# Reviewing a minibinder against a Chitinophaga glycolipid-binding protein

A tryptophan, set in a strand beside a tyrosine and a serine, is the landmark of this site on a glycolipid-binding protein from Chitinophaga. The binder is a 93-residue minibinder. All structures and outcomes here are computed rather than measured, with binding judged from modelled complexes.

Target sequence: MKKQVVWKGLFQQMMEYCNVETTETDIRIDGTIVGFGEDTPFSISYDIITDRLWQVSALEMAVEKAGEYSWISLQRDPDGKWTQSGHARPEWAQCIDIDISLTPFTNTLPIKRLQLEPNDRKEIDVLYINIFKDEIKPLKQWYTKLSEEKYLFEGVVKDFKAEIEIDEDGLVTDYPELFSRIQS

Starting binder: FRLDDNVDADVKLEISLADDDDDDAGSIVIDADAHMVNRKTGEIVDARGTFLLKPNGITALKSPEGVKNKRQLNQFAREMIKAYEKKLAELQQ

Modelled complex:
């Protein structure tokens, strides 16, 4: 598969261009996000590599907020051990998926990896990357498969819930109130 | 961001701890000097910068020298991070 999608933010003023490419050995994702949120102009680029089972092996991210630059470099080895810029993060051992706060792409990771049965509800630990708070930490999330095209997402912050719609490749088409796909 | 695979980099690092006189006291400081050559385009970048390693990522303490645009800045930062990771792995053996 080789696919390009565009999302717009419905809450944050942002736009994203995302490329997804499946190779013989891995899946490669890159996204570019520009926008304005929390009184701050921002520009973000990210590159994610997963295996063919959608398990994250690497994230490289460049973040610019109001002219201030930062970089995030994460790796997850085949044994599930995380490093951040080469430093071991054993407290992240329960996490497989990442969640980047300004894109709906990362919702595809657990949707594809978990292979849920209809009405199955699964609890996961995600490595949550909050761009505006400059924070990376584990959070619990729950995914329930409602249909082939729709999943219930539940988060811990303010008991947030959303019915996320996806396409045939697991990429988000509608994330109520947060993101919408621009489709031709 | 994507790292350009056609870039050869020679990176020199000096690693220290931040001084007590600000909020970053005790954090790892990375002074980097990089000579980067793109084998495909012939572009040469000689960059210098000082970076602060935080639990949530790496930031530049002030504008790096020798980079002309965001692409060059991101390439320099990525090469610096690669060099730091290699150095850290050598010290942990």
């Amino acid at each position: 598969m080789k696919k390009q999608v565009v999302w717009k933010g419905l809450f944050q003023q942002m736009m994203e261009y995302c490329n997804v490419e499946t190779t013989e050995t891995d899946i490669r994702i890159d996204g570019t996000i520009v926008g304005f949120g929390e009184d701050t102009p921002f520009s973000i680029s990210y590159d994610i590599i997963t295996d063919r089972l959608w398990q994250v092996s690497a994230l490289e991210m460049a973040v610019e907020k109001a002219g201030e630059y930062s970089w995030i470099s994460l790796q997850r080895d085949p044994d599930g051990k995380w490093t951040q810029s080469g430093h071991a993060r054993p407290e992240w051992a329960q996490c497989i998926d990442i969640d980047i706060s300004l894109t709906p792409f990362t919702n595809t990771l657990p949707i594809k990896r978990l292979q849920l049965e209809p009405n199955d509800r699964k609890e996961i630990d995600v490595l949550y990357i909050n761009i505006f708070k400059d924070e990376i930490k584990p959070l619990k999330q729950w995914y329930t498969k409602l249909s082939e095209e729709k999943y219930l997402f539940e988060g811990v912050v303010k008991d947030f819930k959303a019915e996320i719609e996806i396409d045939e490749d697991g990429l988000v088409t509608d994330y109520p109130e947060l993101f919408s796909r621009i489709q031709s | 961001f994507r790292l350009d695979d056609n870039v050869d980099a020679d990176v020199k690092l000096e690693i220290s701890l931040a001084d007590d006189d600000d909020d970053d006291a005790g954090s790892i400081v990375i002074d980097a000097d990089a000579h980067m050559v793109n084998r495909k385009t012939g572009e040469i970048v000689d960059a210098r910068g000082t970076f602060l390693l935080k639990p949530n990522g790496i930031t530049a303490l002030k504008s790096p020298e020798g980079v002309k645009n965001k692409r060059q800045l991101n390439q320099f930062a990525r090469e610096m991070i690669k060099a730091y990771e290699k150095k850290l792995a050598e010290l942990q053996q």

At the start, the binder's fourth strand runs alongside target W71, its helix reaches from target Y69 to H87, and its N-terminus lies by target S45 and D47. Every mutation is in the binder, and each step is compared with the working design, the best so far.

## Step 1: L3A/T59V/L91A

Binder T59 rests against target S70, while L3 and L91 make no steady contact. Together these mutations probably improve binding, and they become the working design. V59 lies against target W71 and takes over the backbone hydrogen bond to it from binder I58. Valine favors strands and may settle this pairing, though its contribution is not isolated.

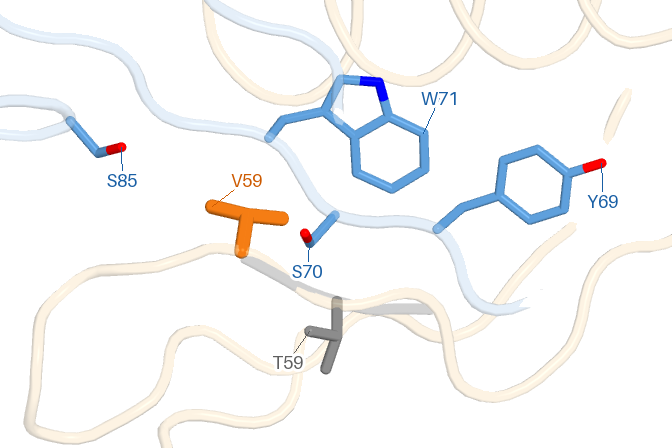
T59V with target Y69, S70 and W71, showing the old side chain in gray, the new in orange and the target's residues in blue. Only one of the repeated predictions is pictured each time, with dashes for its possible hydrogen bonds; the text counts only contacts that most of the models share.

## Step 2: V59K/L73W

Binder V59 pairs with target W71, and L73 touches target Y69 and W71. The predicted interaction suffers badly. K59 forms a salt bridge with target D134, but the backbone bond to W71 returns to binder I58. W73 keeps leucine's partners. The salt bridge apparently cannot offset the shifted pairing or the added bulk.

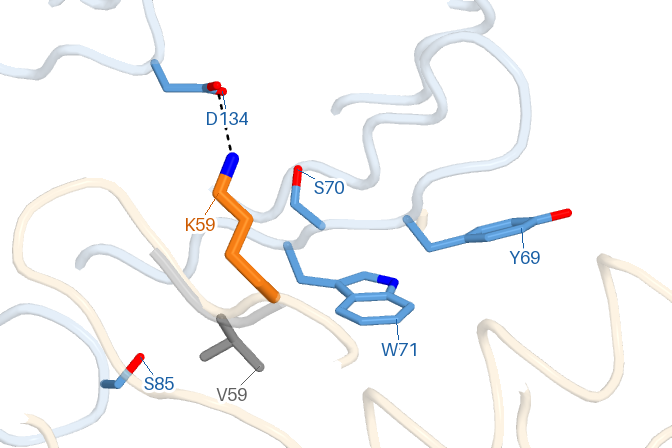
V59K with target S70, W71 and D134.

## Step 3: I28Q/P64A

Binder I28 only grazes target H87, and P64 has no steady partner. The variant is predicted to bind better and becomes the working design. Neither position gains a contact, although binder R78 adds a hydrogen bond to the backbone of target I72. Any benefit seems indirect, perhaps from removing a strand proline.

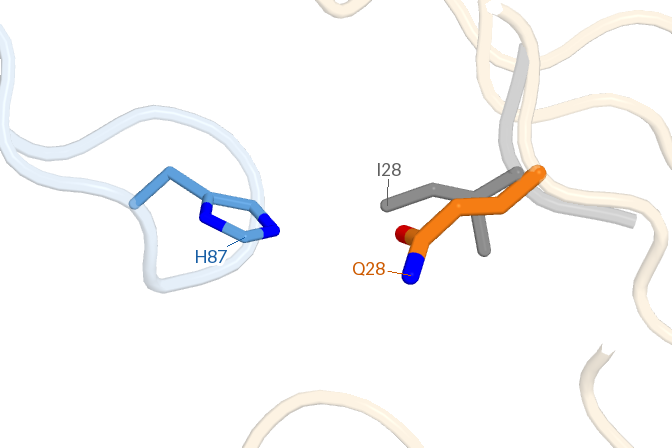
I28Q with target H87.

## Step 4: F1K/I58N/E85L

Binder F1 makes backbone hydrogen bonds to target S45, D47 and E60. I58 touches target I72 and D134, and E85 touches target S85. We would expect weaker binding from this variant. K1 loses all steady contact, N58 trades its packing for a hydrogen bond to target Q84, and L85 stays against S85. The released N-terminus and lost nonpolar contact are both plausible causes.

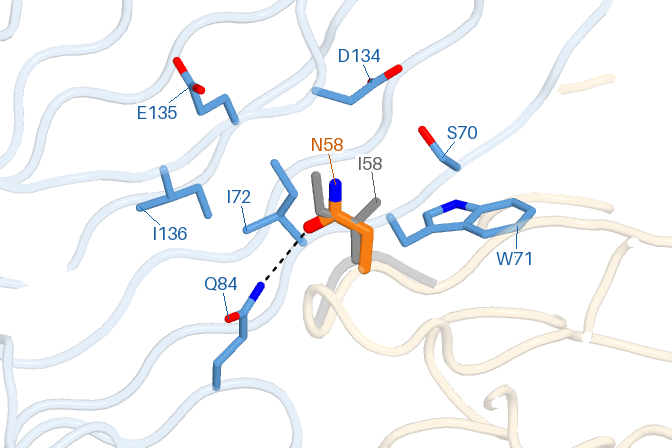
I58N with target I72, Q84 and D134.

## Step 5: N56R/E85Y/L88H

Binder N56 hydrogen-bonds to target Q84 and the D134 backbone, E85 touches target S85, and L88 covers target G86 and H87. Predicted binding worsens sharply. R56 keeps only the Q84 bond, Y85 moves to G86, and H88 hydrogen-bonds to H87. Asparagine's short reach may be what suits the D134 backbone.

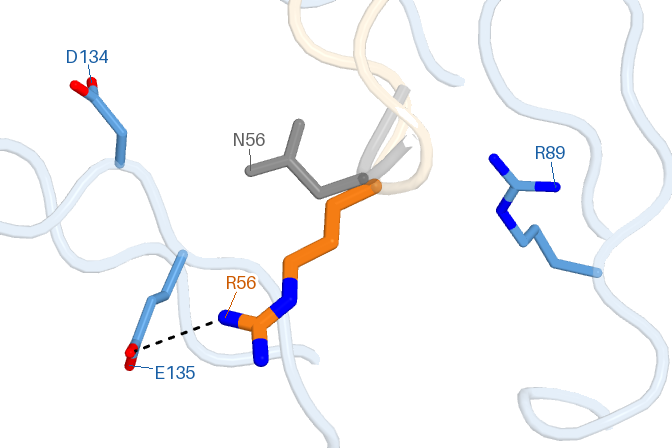
N56R with target R89, D134 and E135.

## Step 6: F1Y/I58F/L88A

Binder F1 holds the N-terminal backbone bonds, I58 meets target I72 and D134, and L88 meets target G86 and H87. The model marks this as a regression. F58 extends to target E135 and I136, but A88 loses contact, and Y1 packs broadly while keeping only a bond to target S45. The extra aromatic surface apparently does not repay these losses.

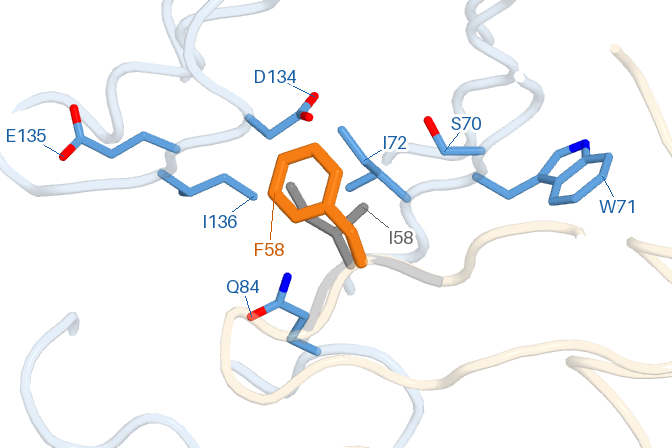
I58F with target I72, D134, E135 and I136.

## Step 7: F51M/L61A/A77L

Binder F51, L61 and A77 all touch target W71, and L61 also pairs with target Y69. These mutations probably impair binding severely. M51 and A61 leave W71, while L77 stays against it. The tryptophan likely needs a close-fitting nonpolar surround, which a gap or an oversized neighbor could spoil.

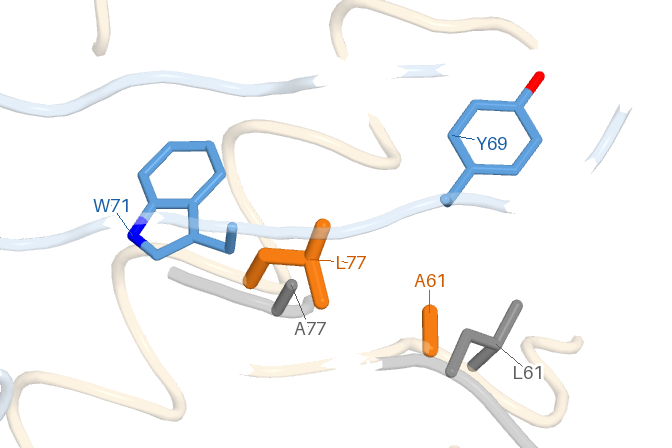
L61A and A77L with target Y69 and W71.

## Step 8: A60M/R78Q

Binder A60 brushes target Y69, S70 and W71. R78 forms a salt bridge with target E60, touches W71 and bonds to the backbones of target M61 and I72. The modelled interaction is essentially unaffected, so the working design stays. M60 remains marginal, and Q78 keeps just a hydrogen bond to E60. Arginine's network seems dispensable, perhaps because water competes for such polar contacts.

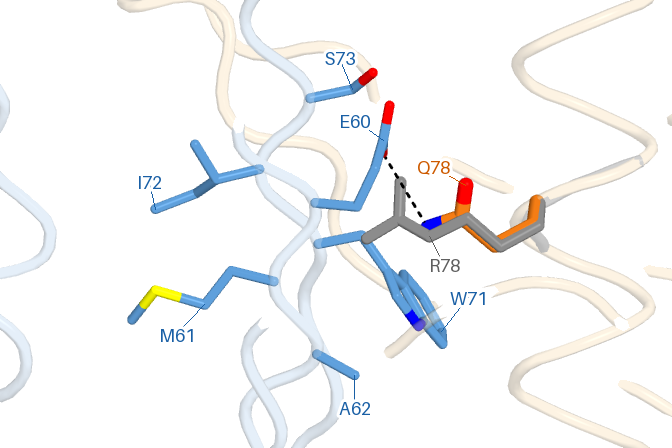
R78Q with target E60, M61, W71 and I72.

## Step 9: L73A/R78Y/I81Y

Binder L73 touches target Y69 and W71, R78 bridges to target E60, and I81 skims target W71, S73 and S85. The prediction comes out worse. A73 retains only Y69, Y78 has no steady partner, and Y81 presses against the residues isoleucine skimmed. Binder V59 also loses its packing with W71, suggesting a disturbed fit around the ring.

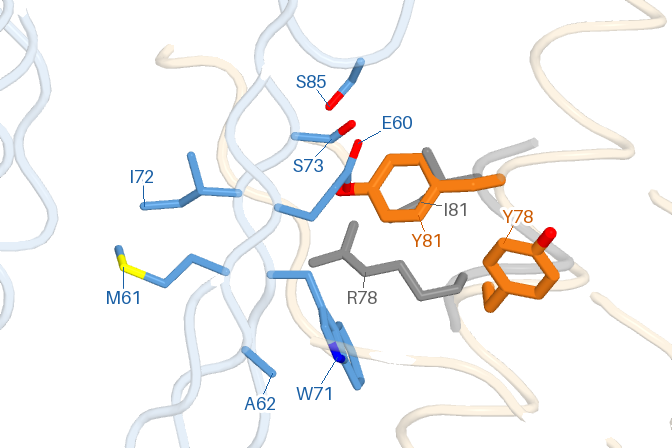
R78Y and I81Y with target E60, W71, S73 and S85.

## Step 10: F1R/K70L/E85H

Binder F1 ties down the N-terminus, and E85 touches target S85. K70 bonds to target S43, forms a salt bridge with E64 and lies along Y69. Binding is expected to be weaker than the working design's. L70 keeps only Y69, and H85 moves to target G86. R1 detaches as K1 did, suggesting that a long, positive side chain is poorly suited there.

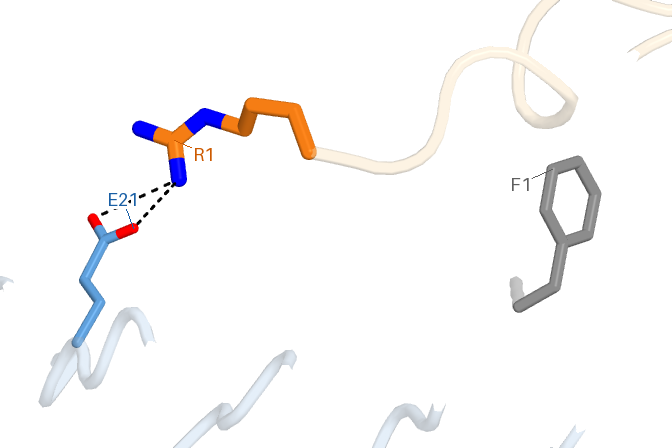
F1R with target E21, the old binder laid onto the new pose.

## Step 11: F51I/V59M/A60W

Binder F51 and V59 contact target W71, which A60 only brushes. Computed binding worsens. I51 still touches the tryptophan, and W60 reaches target S70 and D134. M59 keeps the backbone bond but loses the packing against W71, so compact, branched valine may fit this spot better.

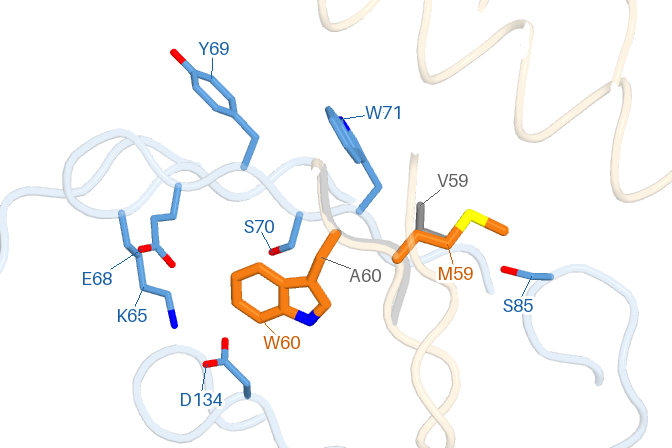
V59M and A60W with target S70, W71 and D134.

## Step 12: L61A/R78H

Binder L61 lies against target Y69 and W71, and R78 has its network around target E60. The model finds no real change, and the working design stands. H78 makes no steady contact, while A61 keeps its backbone bond to Y69 and touches W71. Since L61A is tolerated here, the loss in step 7 more likely involves F51M, A77L or the combination.

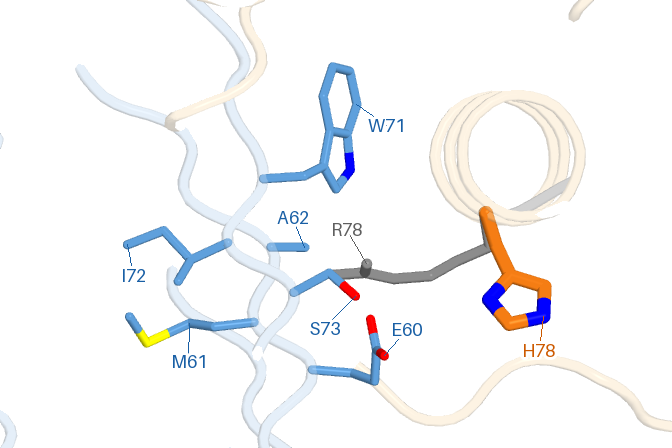
R78H with target E60, M61, W71 and I72.

## Step 13: G57H/E85N

Binder G57 bonds through its backbone to target Q84, and E85 touches target S85. This pair probably impairs binding. H57 adds contacts with target S85 and H87, and N85 bonds to the G86 backbone, but binder F1 loses its backbone pairing with target S45 and E60. A side chain at 57 may nudge the whole binder out of position.

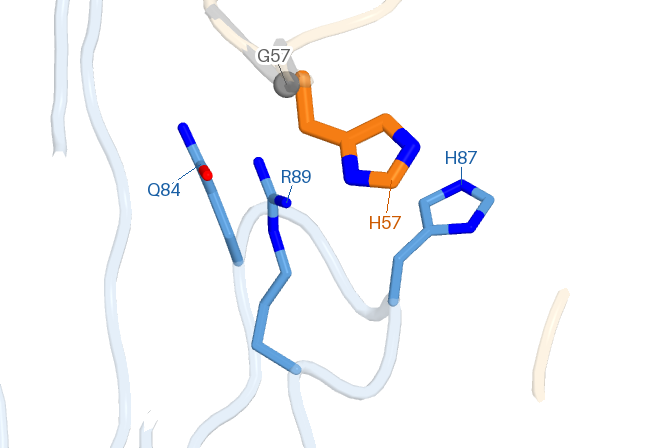
G57H with target Q84, H87 and R89.

## Step 14: K70M/R78Y

Binder K70 and R78 form salt bridges with target E64 and E60, respectively. The predicted interaction is about the same, and the pair is not carried forward. M70 lies against target Y69 and Y78 against E60. Neither bridge appears essential, although a new one between binder R2 and target D30 may compensate. The loss in step 9 now points toward L73A or I81Y.

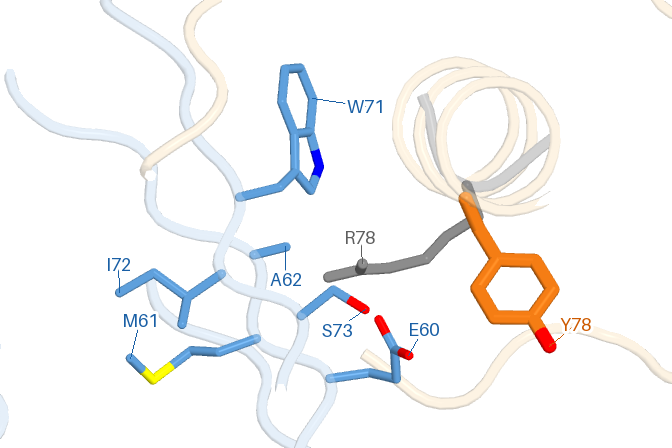
R78Y with target E60, M61, W71 and I72.

## Step 15: N56H/Y84S

Binder N56 bonds to target Q84 and D134, and Y84 both touches and hydrogen-bonds to target H87. The variant ranks worse in predicted binding. H56 loses the D134 bond, as R56 did, and S84 makes no steady contact, probably being too short to reach H87. Either loss could matter.

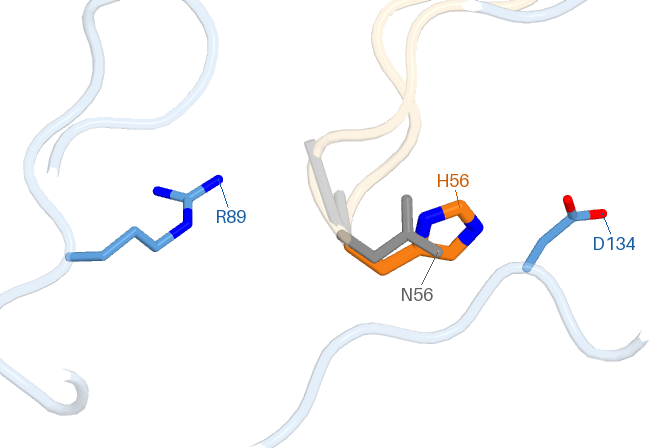
N56H with target R89 and D134.

## Step 16: A3L/V59T/A64P

These mutations restore starting residues: binder V59 pairs with target W71, while A3 and A64 have no steady partners. We would expect much weaker binding. T59 loses the backbone bond and only skims W71, and L3 and P64 remain out of contact. Threonine matches valine's shape, so its hydroxyl may be unwelcome here, though the other reversions could share the responsibility.

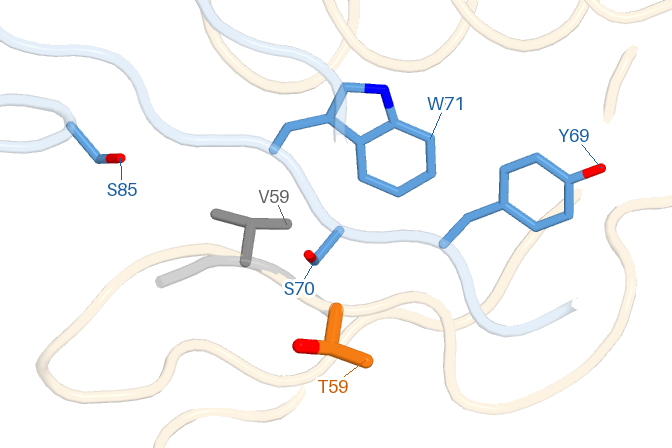
V59T with target Y69, S70 and W71.

## Step 17: R2N/I58Y/E85R

Binder R2 holds target D47 but sits near the like charge of target R28. I58 touches target I72 and D134, and E85 touches target S85. The computed result is a regression. Y58 adds target E135 and I136, and R85 adds Q75, but N2 nearly lets go of D47, and binder F1 loses its backbone pairing. A loosened N-terminus may outweigh the new contacts.

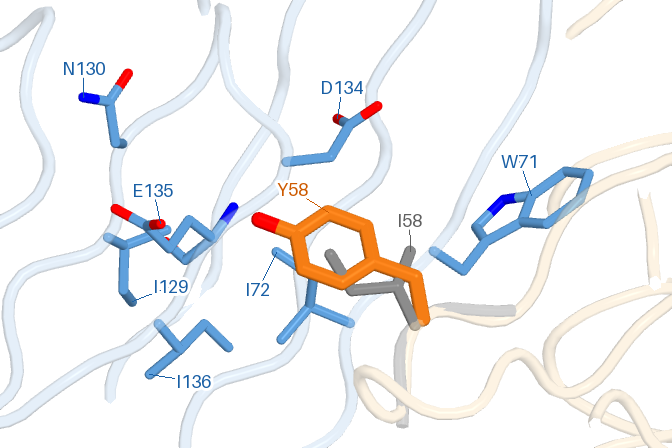
I58Y with target I72, D134, E135 and I136.

## What the predictions favor

The best design is that of step 3, carrying L3A/I28Q/T59V/P64A/L91A. It is predicted to bind far better than the start, with a confidently modelled interface.

Final binder: FRADDNVDADVKLEISLADDDDDDAGSQVIDADAHMVNRKTGEIVDARGTFLLKPNGIVALKSAEGVKNKRQLNQFAREMIKAYEKKLAEAQQ

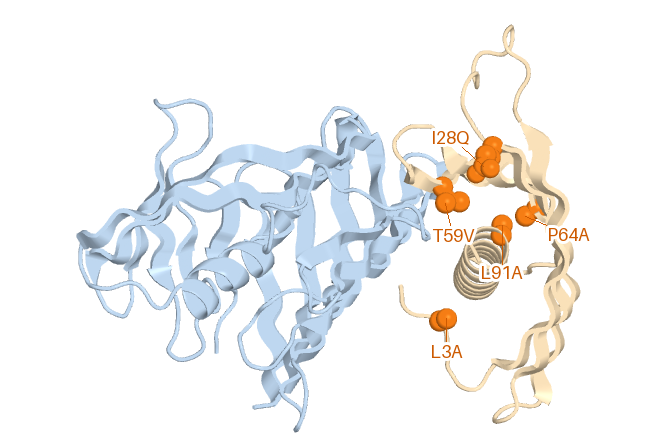
The final complex, with the target pale blue, the binder pale orange and side chains that differ from the start as orange spheres.

The predictions favor a binder strand paired with target Y69 and W71 through positions 61 and 59, with valine at 59. Around W71 they favor the nonpolar set of F51, L73 and A77. At the edges, they favor keeping binder F1 and R2 by target S45 and D47, N56, G57 and I58 by target Q84, D134 and I72, and the larger Y84 and L88 against target H87. Every variant replacing binder E85 also fares worse, though it is never changed alone.

Binder 78 is permissive, and 70 tolerates methionine, so their salt bridges look optional. The changes to avoid are positive residues at 1, polar or long ones at 59, a return to proline at 64, and bulk added at 56 to 58 merely to gain contacts. All of these preferences are inferred from mutations made in combination.